# Fitting a helical minibinder to HdfR

The site considered here on HdfR, an HTH-type transcriptional regulator from Actinomycetes, mixes nonpolar side chains with charged groups and loop backbone. A binder must cover the greasy surface without depriving polar groups of their hydrogen bonds.

Target sequence: MTYLDLRLVRYFTVVAAHRHFGRAAAELRIAQPSLSRQIRNLEQRLGARLIDRTPQGSRLTEAGEVFLPRANTILRAIAAATRATAQPDNHRLHRRDHHSPGHP

Starting minibinder, 72 residues: EFLDESDLEYFQRMMFELFEEVLREAGPQNPRIARMFFAAIAKALKEVYRAFKEIREREKEKKKKKKKKKKR

Here is the predicted structure of the unmutated complex.
């Protein structure tokens, strides 16, 4: 919970995929009450409800449906950045994967 | 009339924090890579801000409709 809300964003995408807090919590290997609190935290920060909790499970609100594709874009960009720094650094510099040397 | 100021401040802080993280993750190794990741994140955050704004406007419209129903 330090300075980045990426964990909250990721948790939201998993709940959205399962449409069920219990199954999402099981995939994330955390307690369901903790997952619910983290989603509420994200909703408070964004100022909008993203997930309606119902006795039958959960569903995205209108806001949640709009937010989800952008959440995925953010996570993909951060994951790509993390992957680039986690590799031993110079394998891509050593290998030129440009199949278009004719592009000046 | 206008968006909640705390929501705008949150988006600005989130953008700043993500920018700092991209600089930390990619900046020392390759500034071009850092720029590419920052551009993708900045675009995503702009779209999130737009979506948030739309949601606020729709919620305001729903509140106005509820007030009209309540008066009848």
């Amino acid at each position: 919970m330090t300075y980045l809300d990426l964990r909250l964003v990721r948790y939201f995408t998993v709940v959205a995929a399962h449409r069920h807090f219990g199954r999402a919590a099981a995939e994330l290997r955390i307690a369901q009450p903790s997952l619910s609190r983290q989603i509420r935290n994200l909703e408070q920060r964004l100022g909008a409800r993203l997930i309606d909790r119902t006795p039958q499970g959960s569903r995205l609100t209108e806001a949640g449906e709009v937010f989800l594709p952008r959440a995925n874009t953010i996570l993909r960009a951060i994951a790509a950045a993390t992957r680039a720094t986690a590799q031993p650094d110079n394998h891509r510099l050593h290998r030129r994967d440009h199949h278009s040397p004719g592009h000046p | 009339e206008f968006l909640d100021e705390s929501d705008l401040e949150y988006f600005q802080r989130m953008m700043f924090e993500l920018f700092e993280e991209v600089l930390r993750e990619a900046g020392p190794q390759n500034p071009r890579i850092a720029r590419m990741f920052f551009a993708a994140i900045a675009k995503a955050l702009k779209e999130v801000y737009r979506a948030f704004k739309e949601i606020r406007e729709r919620e305001k419209e729903k509140k106005k409709k509820k007030k009209k129903k309540k008066k009848r």

All structures and binding outcomes were computed from modelled complexes, and none was measured. Each round applied one or more swaps to the best design so far, called the reference. Residues belong to the binder unless marked as the target's.

## Round 1: L18H

L18 lay in helix 1, its contacts unknown because the starting design had no reliable placement on HdfR. In terms of predicted binding, L18H left the binder on par with the reference. H18 rested against target Y3, but the swap was not kept.

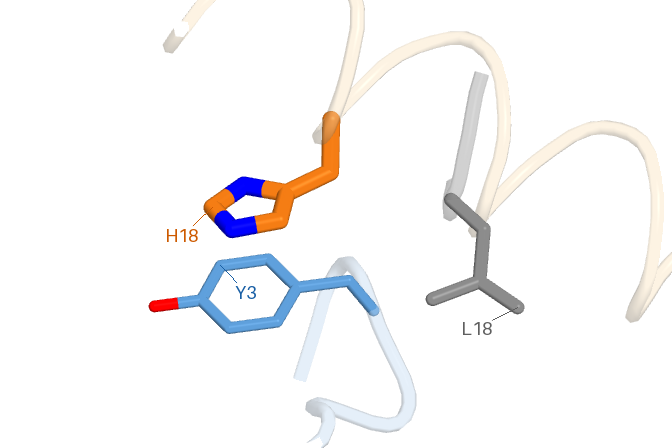
L18H beside target Y3, with the old side chain overlaid in gray, the new one in orange and the target residue in blue. The close-ups each come from a single predicted structure, whose polar contacts are dashed; a bond that most other predictions lack is treated as absent in the text.

## Round 2: Y10R/E17S/V48M/F52E

Y10 and E17 in helix 1, and V48 and F52 in helix 2, had no established partners. This set was predicted to underperform the reference and was dropped. The variant also lacked a dependable pose, so contacts could not explain the result.

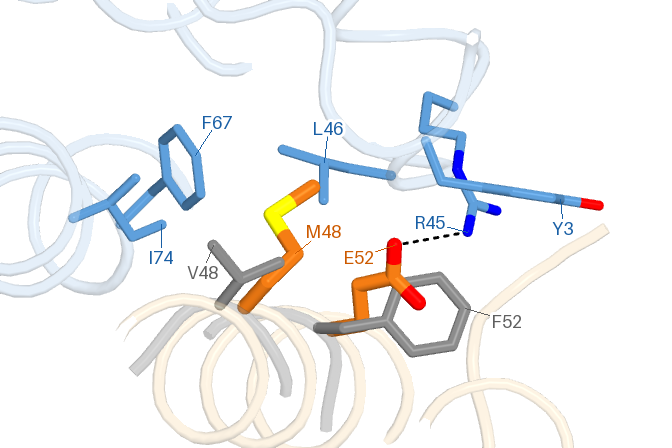
Overlay of V48M/F52E with target Y3, R45, L46, F67 and I74.

## Round 3: A26E/A44S/R56Y

A26 in helix 1, and A44 and R56 in helix 2, likewise had no assignable contacts. The variant showed a loss in predicted affinity and was discarded. Its position remained uncertain, leaving the cause unknown.

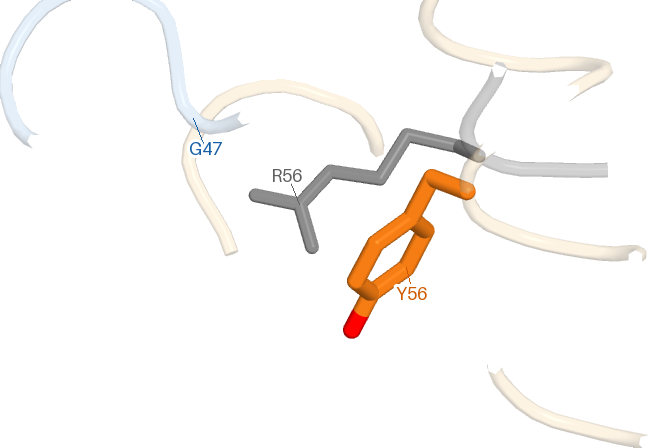
R56Y shown with target G47.

## Round 4: A26I/L45K/E47R

These swaps enlarged A26 and placed positive charges at L45 and E47 in helix 2, all without known partners. Relative to the reference, they seemed to disfavor complex formation in the model. No credible interface emerged to explain why, and the starting design stayed.

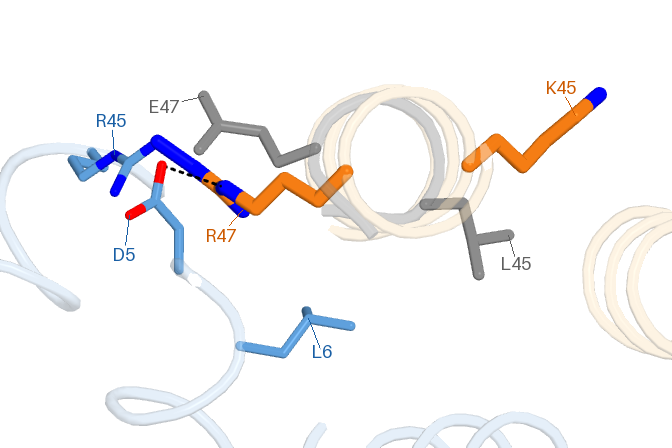
Overlay of L45K/E47R with target D5, L6 and R45.

## Round 5: D4R/M14L/E21N

D4 lay in the N-terminal loop, and M14 and E21 in helix 1, with contacts still undefined. For binding the target, these swaps were expected to make the binder superior, and it became the reference.

In the now defined complex, L14 lay against target D5, N21 met target L6, and R4 grazed target G47. Removing acidic side chains may have eased the approach to target D5, although no swap was tested alone.

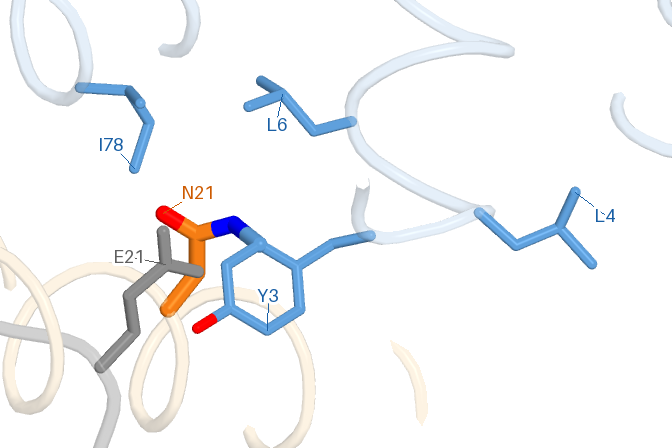
E21N among target Y3, L4, L6 and I78.

## Round 6: E5T/S6L/Y10R/P28I

Loop residues E5, S6 and P28 had no lasting contacts, while Y10 brushed target R45. The set outperformed the reference in the prediction and was carried forward.

I28 and nearby I33 now packed against target A81. R10 skimmed target Q44 through G47, L6 grazed target L46, and T5 stayed free. L3 gained target A48 and L14 gained target R45, while E25 lost hydrogen bonds to target T82 and T85. Added nonpolar packing at both ends of the site plausibly outweighed that loss.

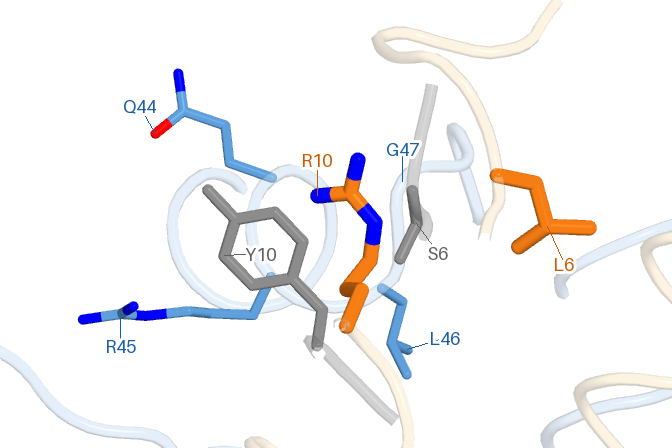
S6L/Y10R alongside target Q44, R45, L46 and G47.

## Round 7: F2L/F11M/I33L/F52M

F2 had touched target A48, and F11 target L46. In helix 2, I33 had covered target A81 and A84, and F52 target A48 and A63. The variant suffered a large loss in predicted affinity and was rejected.

It could no longer be placed reliably. Every replacement was still nonpolar, suggesting that side-chain shape mattered at one or more of these positions.

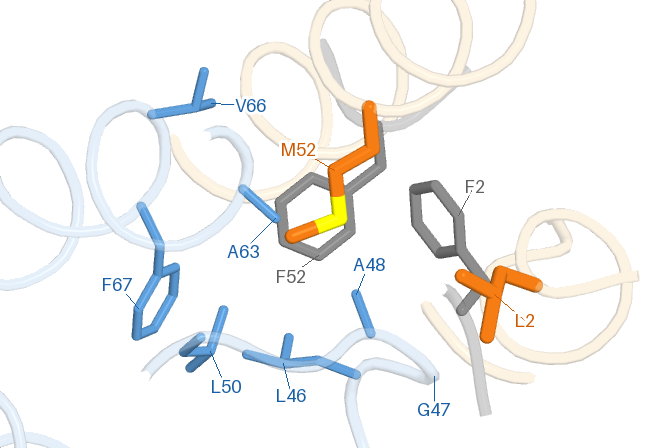
F2L/F52M with target L46, G47, A48, L50, A63, V66 and F67.

## Round 8: L18Q/E25F/A51S/I55L

L18 had nestled among target L4, D5 and I74, while E25 had no steady partner. In helix 2, A51 had met target V66, and I55 target E62 and A63. Relative to the reference, the swaps were predicted to disfavor complex formation strongly, and were dropped.

No trustworthy pose remained. Polar groups at positions 18 and 51 may have been costly to bury, though the other swaps could have contributed.

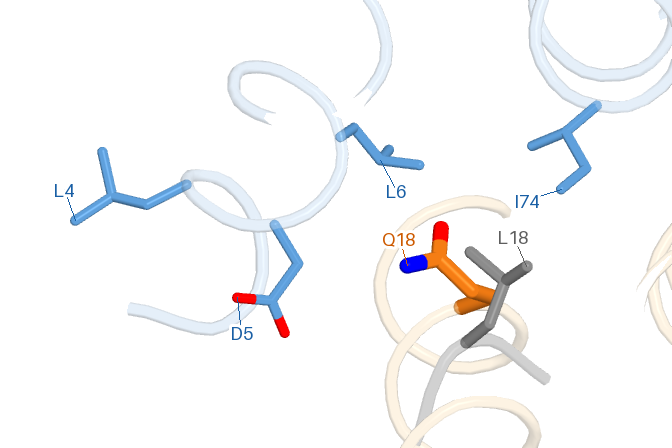
L18Q with target L4, D5, L6 and I74.

## Round 9: F2S/F11Q/L23A

F2 had leaned on target A48 and F11 on target L46, whereas L23 in helix 1 had no persistent contact. In terms of modelled binding, the swaps made the binder inferior to the reference, which stayed.

None of the new residues held a target contact, and L3 and L45 lost their packing against target A48 and I74, respectively. Reduced nonpolar coverage probably outweighed gains such as a hydrogen bond from Y49 to the backbone of target L46.

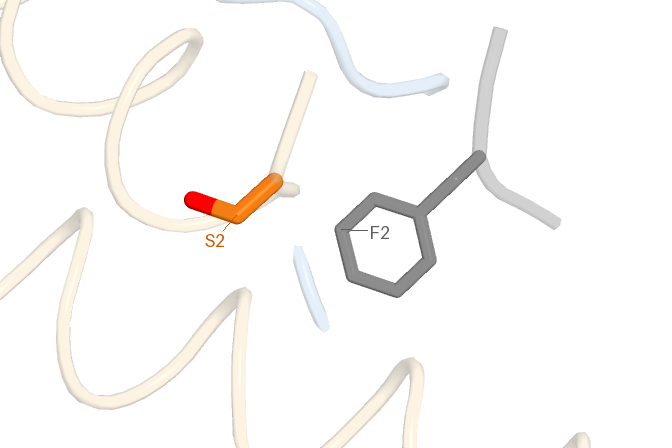
Overlay of F2S, with no target residue near enough to draw.

## Round 10: A26K

A26, near the end of helix 1, had only grazed target T82. The lysine variant was computed to outperform the reference and replaced it.

K26 lightly touched target L6, I78, T82 and T85, while L3 lost target A48. As the sole swap, A26K earned the credit. Its long side chain may have reached surface that alanine could not, although such faint contacts offered only a partial explanation.

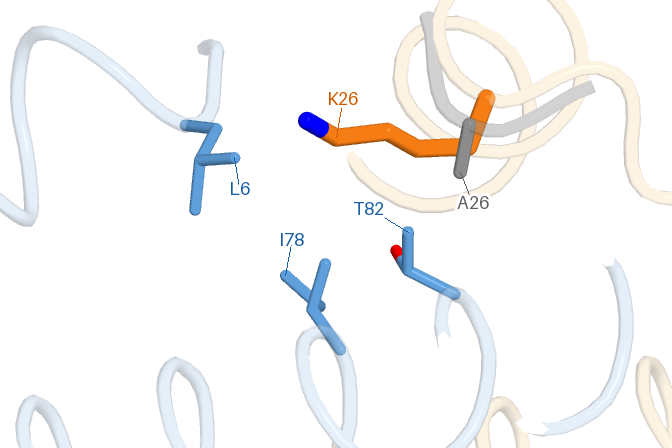
A26K near target L6, I78 and T82.

## Round 11: F2N

The ring of F2, in the N-terminal loop, had rested on target A48. The variant showed parity in predicted affinity and was not adopted. N2 found no steady partner, which suggested that the ring's contact was dispensable here.

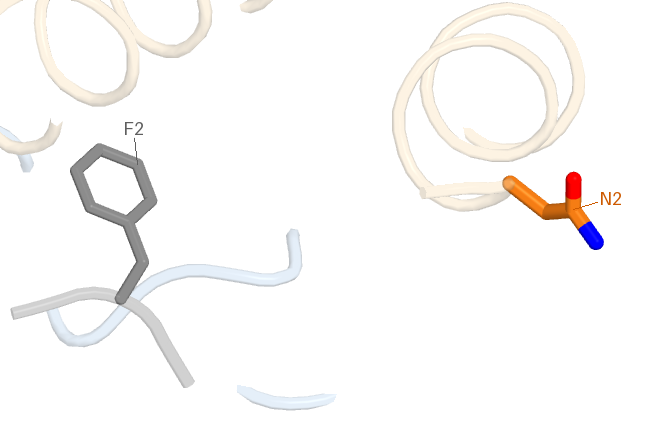
Overlay of F2N, with no target residue within drawing distance.

## Round 12: F2N/F52W

F2N was now paired with a larger ring at position 52. Both old phenylalanines had touched target A48, and F52 also target A63. Relative to the reference, the pair seemed to favor complex formation in the model, and both swaps were kept.

W52 packed against target L46, A48, L50, A63, V66 and F67 and hydrogen-bonded to the backbone of target A63. N2 bonded to the backbone of target R49, although E59 came close to the like-charged target E62. Since F2N alone had been neutral, tryptophan probably drove the gain, perhaps with help from N2. Its indole offers both a broad surface and an NH donor.

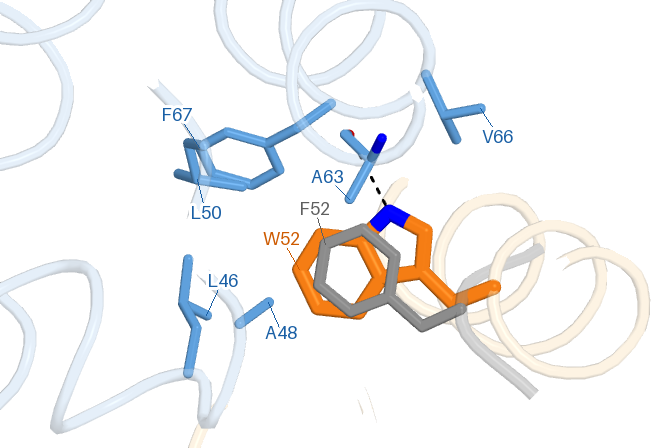
F52W amid target L46, A48, L50, A63, V66 and F67.

## Round 13: M36E/F37L/E61R

In helix 2, F37 had covered target A77, I78 and A81, while M36 and E61 had no stable contacts. In predicted binding, the swaps made the binder superior, and it became the reference.

L37 kept the same partners, E36 and R61 stayed free, and K26 settled against target T82. Leucine may have fitted better, but the contacts did not clearly account for the gain.

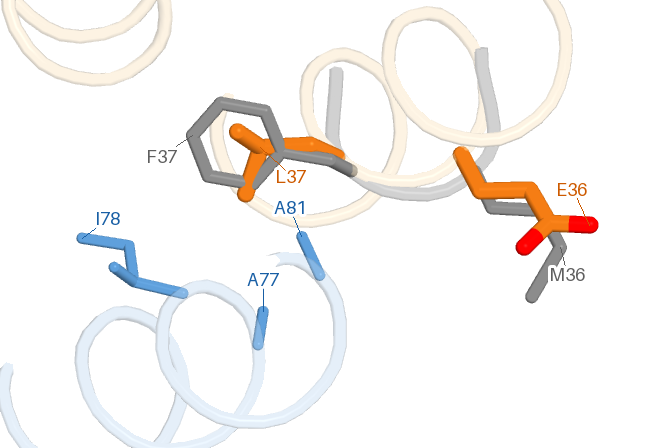
M36E/F37L with target A77, I78 and A81.

## Round 14: N2F/T5V/R13E/W52F

N2 had engaged target A48 and R49, T5 had brushed target G47, and R13 in helix 1 had been free. W52 had filled the patch around target A63. The set was predicted to match the reference and was not retained.

F2 touched target A48 and F52 target A48, A63 and V66, without the former hydrogen bonds. V5 and E13 had no steady partners. A new backbone hydrogen bond between E1 and target R49, plus L3 packing against target E43 and Q44, may have compensated. Tryptophan thus appeared replaceable in this setting.

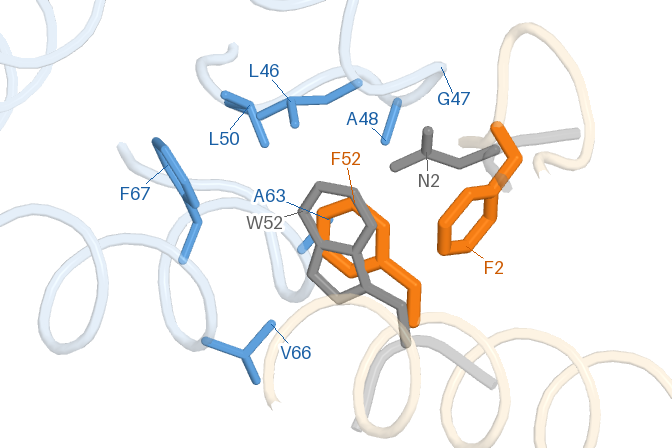
N2F/W52F with target L46, G47, A48, L50, A63, V66 and F67.

## Round 15: L18R/E25D/R58E

L18 had sat against target L4, D5 and I74, E25 had grazed target L6, and R58 in helix 2 had formed a salt bridge with target E62. The variant showed a large predicted loss of affinity and was discarded.

Its placement became unreliable. Burying charge at position 18 and turning a salt bridge into repulsion were both plausible causes. Histidine had been tolerated at 18, but in a design with no defined interface to lose.

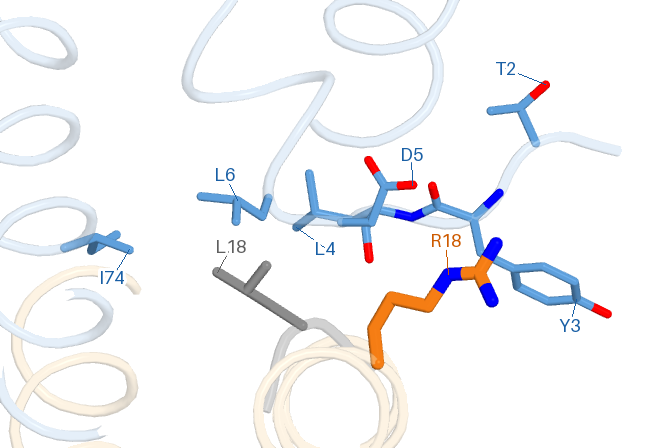
Overlay of L18R with target T2, Y3, L4, D5, L6 and I74.

## Round 16: E25N/I41L/L45K

E25 had lightly touched target L6. In helix 2, I41 had skimmed target I74, and L45 had packed against it. Relative to the reference, the swaps were expected to disfavor complex formation and were not kept.

L41 now pressed on target I74, but N25 and K45 held no contacts, and E17 lost its packing and hydrogen bond with target L4. Lysine was probably a poor substitute for leucine beside a nonpolar surface.

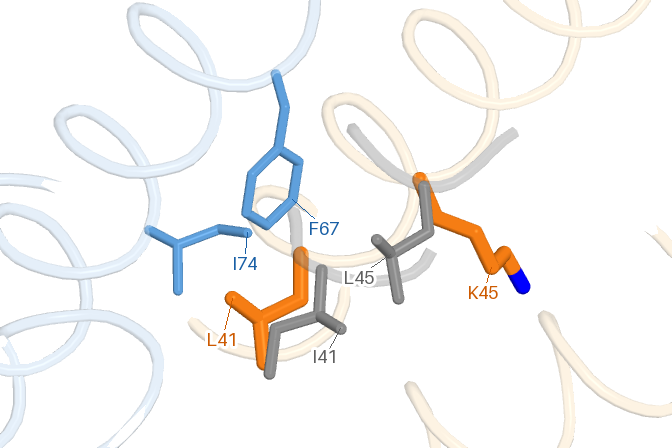
I41L/L45K with target F67 and I74.

## Round 17: R10E/A40T/W52R

R10 had hydrogen-bonded to the backbone of target Q44 and R45, A40 in helix 2 had brushed target A77, and W52 had occupied its nonpolar patch. The set underperformed the reference in the prediction and was dropped.

T40 packed against target A77, but E10, whose carboxylate cannot donate hydrogen bonds, lost contact. R52 lay on target G47 and A48, bonding to the former's backbone, and N2 released target R49. Lost hydrogen bonds and the vacated patch likely both contributed.

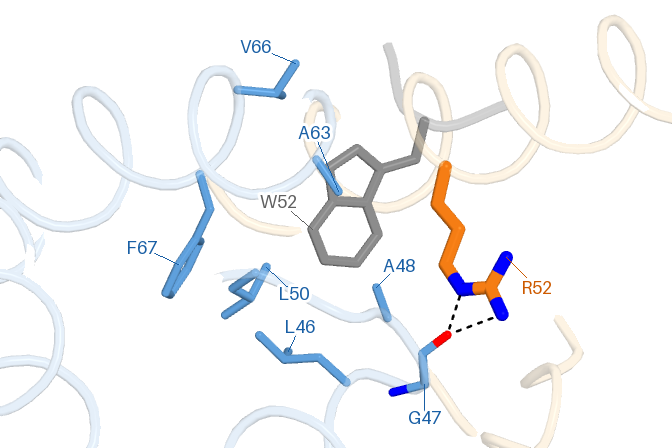
W52R with target L46, G47, A48, L50, A63, V66 and F67.

## Round 18: L3S/V22Y/A44V/W52I

L3 had touched target A48, V22 in helix 1 target I78, and A44 target R70 and I74. W52 had spanned the patch between target L46 and F67. The variant showed a large loss in predicted affinity and was rejected.

The binder shifted on the target. S3 lost contact and I52 reached only target A48, while Y22 added target L6 and V44 added target T73. Extra bulk at 22 and 44 may have displaced helices no longer anchored by a ring at 52.

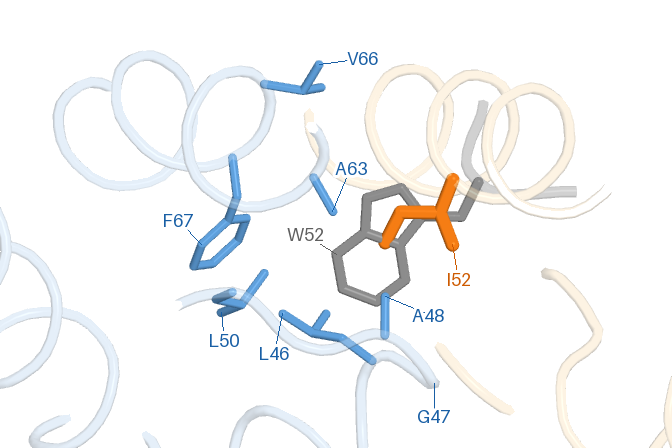
W52I with target L46, G47, A48, L50, A63, V66 and F67.

## The resulting design

The best design was that of round 13, combining the swaps of rounds 5, 6, 10, 12 and 13. It was predicted to bind far better than the start, with a confidently modelled interface.

Final sequence: ENLRTLDLERFQRLMFELFENVLREKGIQNPRIARELFAAIAKALKEVYRAWKEIREREKRKKKKKKKKKKR

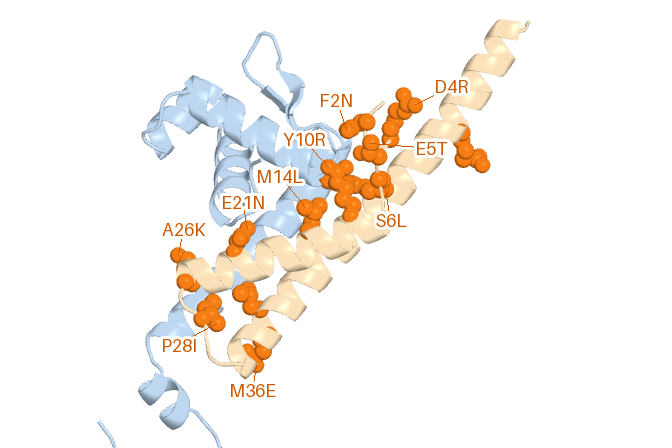
The whole complex, with the target pale blue, the binder pale orange and side chains that differ from the start as orange spheres.

## What HdfR wants from a binder

The predictions favored a nonpolar face spanning both helices. L14 and L18 covered target L4, while L18, A44 and L45 met target I74. V22, I28, I33 and L37 lined the stretch from target A77 to A84, with a long lysine preferred over alanine at 26. V48 and A51 met target F67 and V66, respectively. Position 52 favored an aromatic ring, with tryptophan making the broadest contact.

Around this face, the favored design placed hydrogen-bonding side chains against target backbone: N2 at target R49, R10 at target Q44 and R45, and N21 at target L4. Salt bridges joined E17, E47 and R58 to target R45, R70 and E62, respectively.

The predictions disfavored sets that removed the ring at 52, put glutamine or arginine at 18 or lysine at 45, reversed the charge at 10 or 58, or enlarged 22 and 44. Because those swaps came in combinations, each remained a likely liability whose individual cost was unknown.